# Designing a minibinder against a Chloroflexota cupin

A tryptophan sits one residue from the end of our target, a cupin type-2 domain-containing protein from Chloroflexota, offering a broad aromatic face to a 73-residue minibinder.

Target: MKVFHLPESVKFDQHRPHAEPLHVDKMGRVLLFGLRPGQTVAEHSAPSSPVYIVVLSGKGIFTGGDGIEHVLGPGAMLVINPDESHAIRALEDALTFVAILHGSPWS

Starting binder: QSMTQKELLEKLIELLKKYGMDASAVEALKDDSSPYFIVLKAEEEKVEKSEELSEEEKNELKDIIQKSIISQI

In silico complex, binder last:
């Protein structure tokens, strides 16, 4: 059993979003994201897995494959479909969220 | 336009060699990518702790490493 205290585990970078792999194995991937205000994760898609996201702090704009922008804050959860294009932008506050995916991209 | 995972790894290998760092762990990902996130996290930690790299060199390497991680999420 692994335990993470997510507020204390969050890392930020001055120049770019930071994605921290917390746990990775053949069955799943768990990453912790820290974005400073205004930072963006550019549009992309995850191969062969949904992405489960839970917002921990701050507010961000989450955009999926239909191009509709969702302003989400703490306690919001979303599911991004396999291969669905998505982008993320932090608003006025630092945005933190956890992302969970099935499997390894290489298995 | 976004770079492919293969292009990002090749760029990372190129930069590691250019800056005199051991690229063998990243090169091995081209043949067996099962430790992909473990290797990239380890490389990022080595870059952060380096006393030999300039801040500009660290930023360039961290950009490619983070893009490589995010490209698979």
């Amino acid at each position: 059993m692994k335990v993470f205290h997510l507020p204390e585990s969050v890392k930020f970078d001055q120049h770019r979003p930071h994605a921290e792999p917390l746990h990775v194995d053949k069955m799943g991937r768990v990453l912790l994201f820290g974005l400073r205000p205004g930072q963006t994760v550019a549009e992309h898609s995850a191969p062969s897995s949904p992405v489960y996201i839970v917002v921990l702090s701050g507010k961000g704009i989450f955009t999926g494959g239909d191009g509709i922008e969702h302003v989400l804050g703490p306690g919001a959860m979303l599911v991004i479909n396999p291969d669905e294009s998505h982008a993320i932008r932090a608003l006025e506050d630092a945005l933190t969220f956890v992302a969970i995916l099935h499997g390894s991209p290489w298995s | 336009q976004s770079m492919t995972q293969k292009e990002l790894l090749e760029k990372l290998i190129e930069l590691l060699k250019k800056y005199g760092m051991d690229a063998s762990a990243v090169e091995a990902l081209k043949d067996d990518s099962s430790p992909y996130f473990i290797v990239l996290k380890a490389e990022e930690e080595k870059v952060e702790k380096s006393e030999e790299l300039s801040e500009e060199e660290k930023n360039e390497l961290k950009d490619i490493i983070q893009k490589s991680i995010i490209s698979q999420i």

That tryptophan is W106, and the binder's loop and helix 3 gather around it. Helix 3 also crosses the target's E20 and P21, while helix 4 runs past the target's R16 toward its F33 and L101. All structures and outcomes here are predictions, with no affinity measurements behind them.

## Helices 3 and 4

The first variant combines E44→Q, Q66→K, I70→F and I73→E. The binder's E44 sits near the like-charged target E20, Q66 hydrogen-bonds to target A19's backbone, and both isoleucines touch the target's F33. It ranks far lower than the start, with no reliable placement. Putting a charge among hydrophobic side chains at position 73 is one plausible cause.

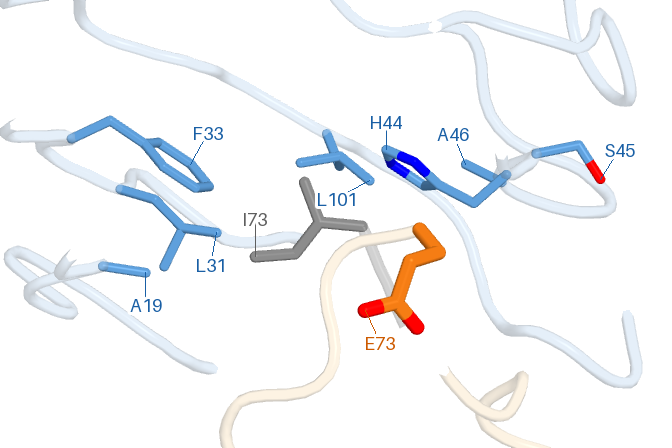
I73→E near target L31, F33 and L101, with the old side chain gray, the new one orange and the target blue. Here and below, any dashes link polar atoms that lie close in one sampled model; the description keeps to bonds found in a majority of the models.

K41→I and I70→M replace the binder's salt bridge partner for target E20 and a contact with target F33. The modelled interface deteriorates, and the pose becomes uncertain. Isoleucine cannot form that bridge, though either mutation could be responsible.

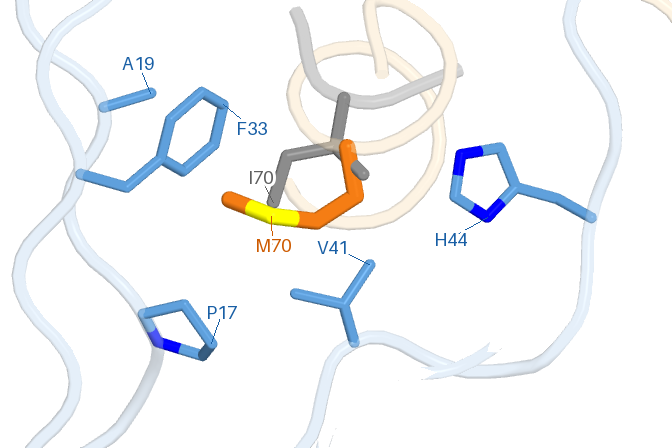
I70→M beside target F33, V41 and H44.

Y36→N and K41→R alter the residues meeting target W106 and E20. The ranking hardly moves, so the start remains the best design so far. N36 has no lasting contact, while R41 keeps the bridge and touches target H18 and P21. Preserving the positive charge probably helps.

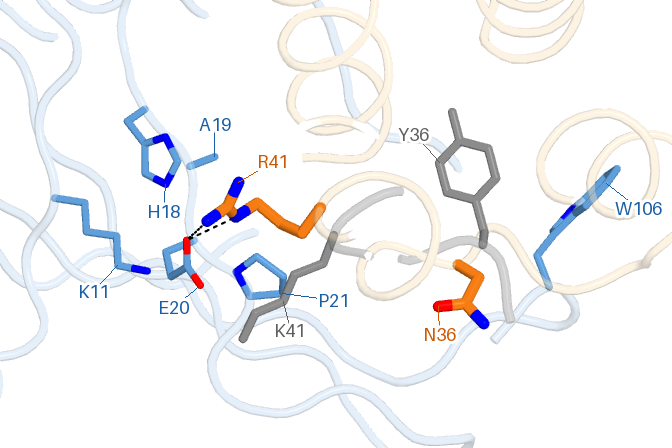
K41→R and Y36→N with target E20, P21 and W106.

Next come Y36→Q, K41→H, N59→E and D63→Y. The first two old residues meet target W106 and E20; N59 hydrogen-bonds to target R16, and D63 pairs with its charge. The variant ranks much worse and has no trustworthy pose. Disturbing polar contacts on both helices may be too much.

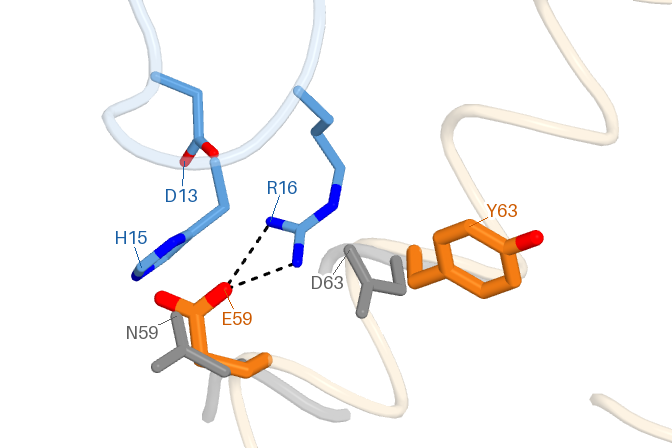
N59→E and D63→Y near target D13, H15 and R16.

## The hydrophobic contacts and their surroundings

F37→L shrinks a binder side chain lying against target P21, V24, R29 and P105. This is predicted to boost binding, and it becomes the best design so far. Leucine keeps all but P105, and the binder's K41 now touches P21. The smaller hydrophobe may let helix 3 settle more comfortably.

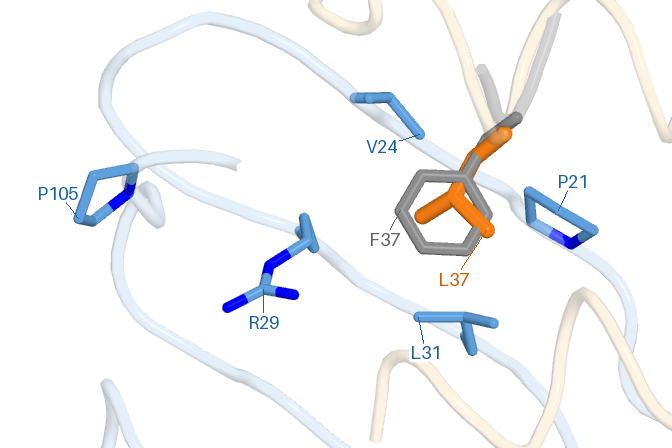
F37→L among target P21, V24, R29 and P105.

I70→N makes a residue resting on target F33 polar. The modelled interface deteriorates sharply. N70 has a backbone hydrogen bond to target H44 but leaves F33, and the binder's I73 loses target L31. The aromatic ring apparently needs a nonpolar partner.

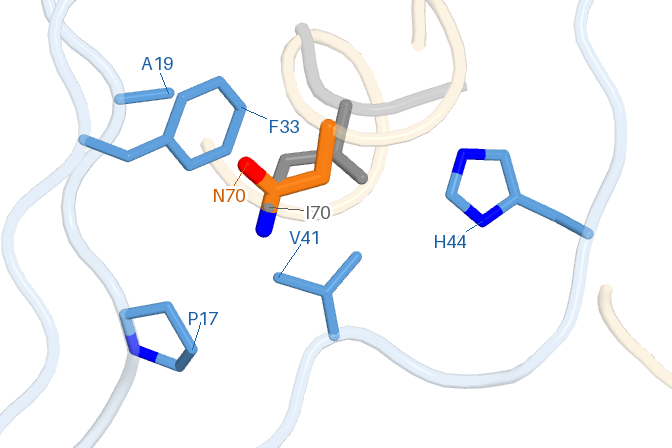
I70→N near target F33 and H44.

S33→D, Y36→T, L37→H and K41→P rework the binder's contacts with target W106, V24 and E20. The result ranks far lower, and no dependable complex emerges. Proline removes the salt bridge and may distort helix 3, but it is only one suspect.

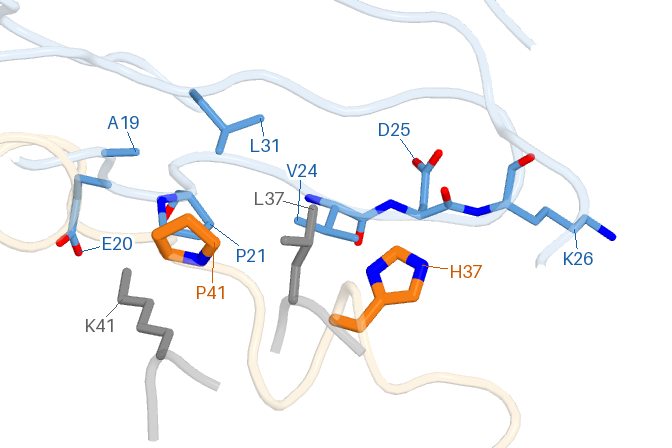
L37→H and K41→P, laid onto the earlier pose, near target E20, P21 and V24.

P35→G and S68→A change binder residues with no persistent target contact. The pair ranks higher, and both are carried forward. Neither new residue engages the target, so contacts don't explain the gain. A more flexible loop or alanine's preference for helices might.

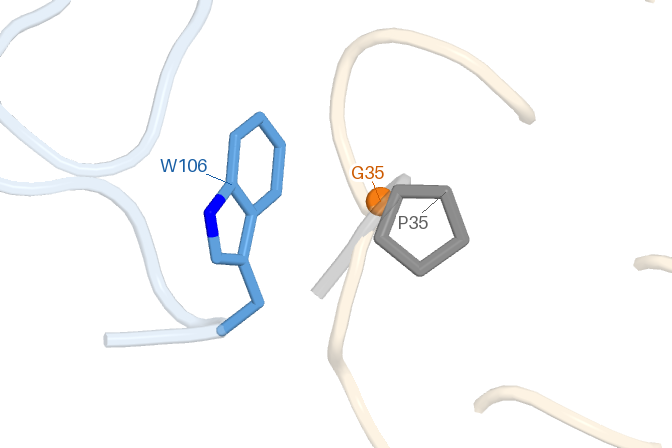
P35→G with target W106.

## The binder's tail and both helices

I73→P changes the binder's last residue, which nestles against target F33, V51 and L101 and hydrogen-bonds to H86 through its backbone. The mutation is predicted to diminish binding greatly. Proline only grazes target R29, P47 and P105. Its compact ring probably cannot fill the hydrophobic pocket as isoleucine does.

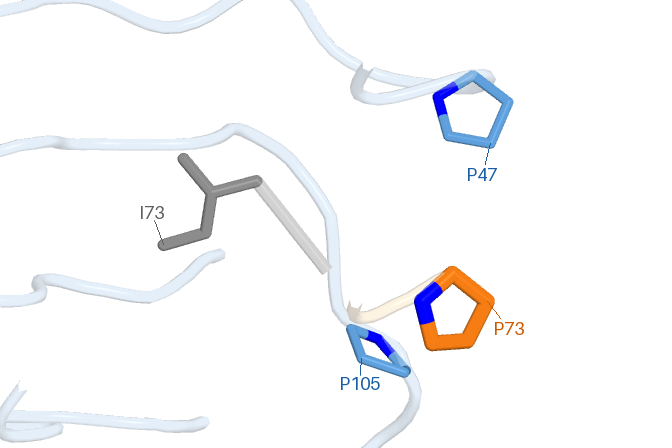
I73→P near target P47 and P105, with the old binder laid onto the new pose.

G35→P, N59→A, D63→R and Q66→G restore the loop proline and replace three binder residues that engage target R16. The variant ranks much worse, without a credible pose. Likely contributors are lost hydrogen bonds and a new positive charge facing the arginine.

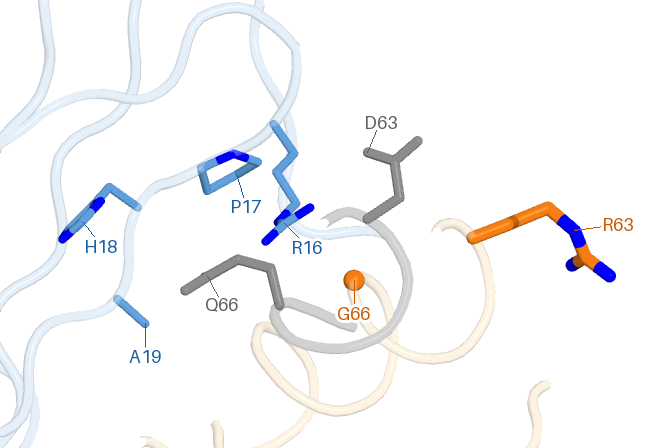
Q66→G and D63→R along target R16, H18 and A19.

Another variant carries S34→V, N59→Q, Q66→L and Q72→H. The binder's S34 brushes target W106, while the others hydrogen-bond to target R16, A19 and R29, respectively. It ranks lower. V34 reaches target V24, Q59 keeps its contacts and H72 bonds to R29 through its backbone. L66 loses H18 and the bond to A19, which may account for some of the drop.

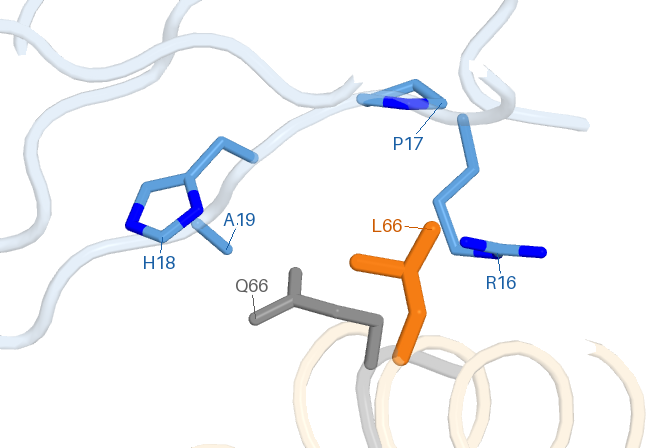
Q66→L beside target R16, P17, H18 and A19.

L37→E, K41→L, N59→M and I73→W touch the binder's contacts with target V24, E20, R16 and the F33 pocket. The modelled interface deteriorates badly, leaving the placement in doubt. Charge on a hydrophobic patch, lost polar partners and an oversized tryptophan could each contribute.

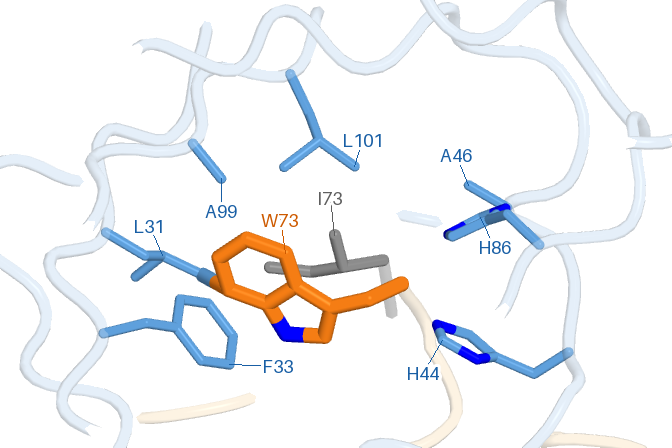
I73→W among target L31, F33, H86 and L101.

## The periphery and the W106 edge

Q1→N, K30→L, D31→E and E57→Q all replace binder residues that make no regular target contact. The variant ranks better and becomes the best design so far. The new residues also stay off the target, although the binder's L37 gains target L31. The benefit is presumably indirect and cannot be assigned to one mutation.

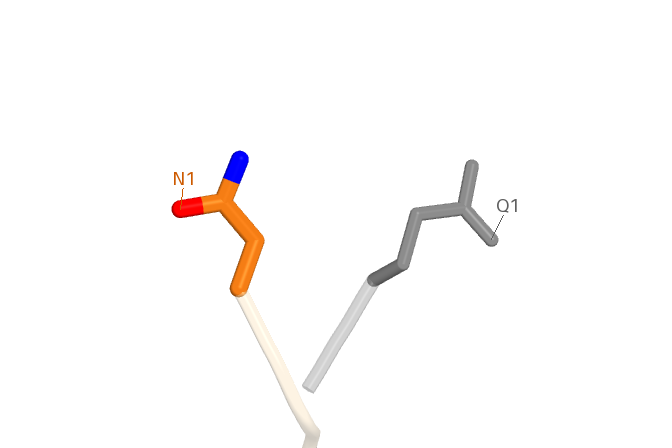
Q1→N, with the old binder laid onto the new pose and no target residue close enough to draw.

S33→D changes a binder serine that touches target W106 and hydrogen-bonds to the backbone of P105. Alone, it is predicted to diminish binding. Aspartate keeps W106 but loses the bond, probably because it cannot donate a hydrogen as serine can. The binder's Y36 also stops resting on W106.

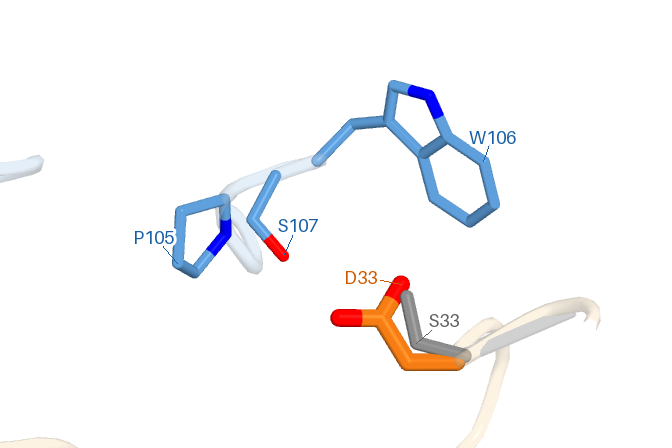
S33→D beside target P105, W106 and S107.

S34→P and K41→H replace a light contact with target P105 and the binder's bridge to target E20. The variant ranks worse. P34 only skims the target, and H41 hydrogen-bonds to E20 but loses both the salt bridge and the bond to P21's backbone. Shorter and mostly neutral, histidine seems a poor substitute for lysine, though the proline may matter too.

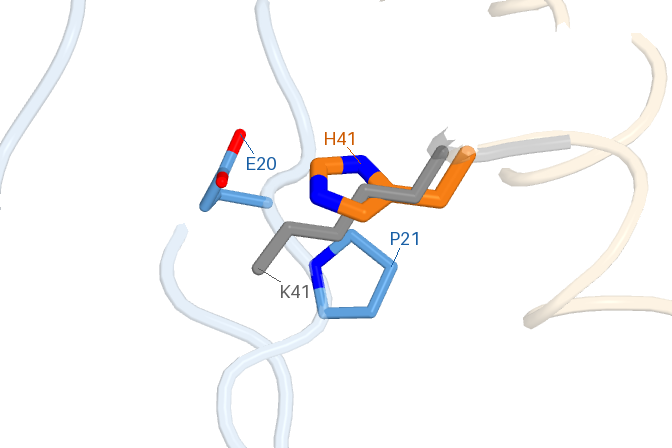
K41→H near target E20 and P21.

S34→L and Y36→L change the same serine and the binder tyrosine that lies against target W106, sharing a backbone hydrogen bond with it. The ranking falls steeply. L34 makes no stable contact, and L36 merely grazes target P105. Losing W106 may hurt, but the earlier variant with Y36→N held level, so that is an incomplete explanation.

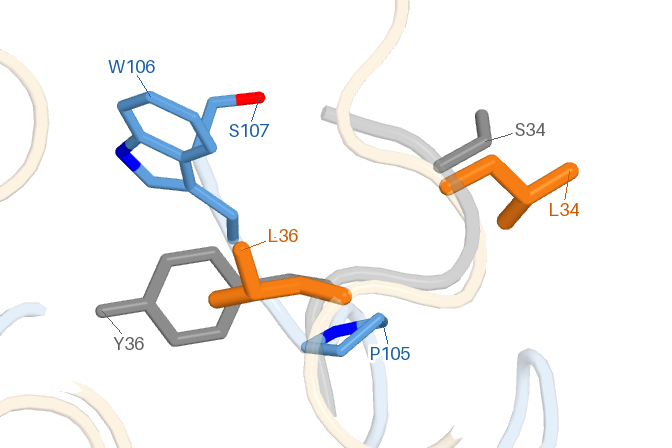
Y36→L and S34→L near target P105, W106 and S107.

## What this target wants

The best design overall carries Q1→N, K30→L, D31→E, P35→G, F37→L, E57→Q and S68→A. It ranks far higher than the start, with a confidently predicted interface.

Final binder: NSMTQKELLEKLIELLKKYGMDASAVEALLEDSSGYLIVLKAEEEKVEKSEELSEEQKNELKDIIQKAIISQI

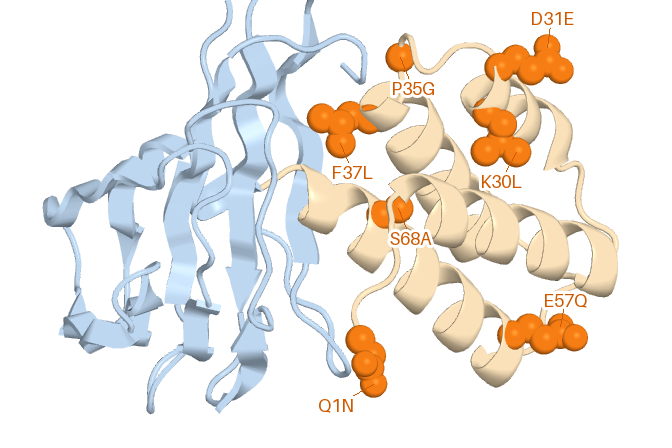
The final complex, with the target pale blue, the binder pale orange and side chains that differ from the start as orange spheres.

The predictions favor isoleucines at binder positions 70 and 73, against target F33 and the pocket it forms with V51 and L101. At 37, they prefer leucine to phenylalanine for target P21 and V24. They also favor a hydrogen-bond donor such as serine at 33, near target P105.

Evidence from combined mutations is less direct. It supports lysine or arginine at binder position 41 for target E20, and keeping N59, D63 and Q66 as polar partners along target R16 to A19. Y36 covers target W106, though it may not be essential.

The modelled results argue against asparagine at 70, proline at 73, aspartate at 33 and replacing several contact residues at once. Positions away from the target are worth exploring, since both variants confined to them rank higher.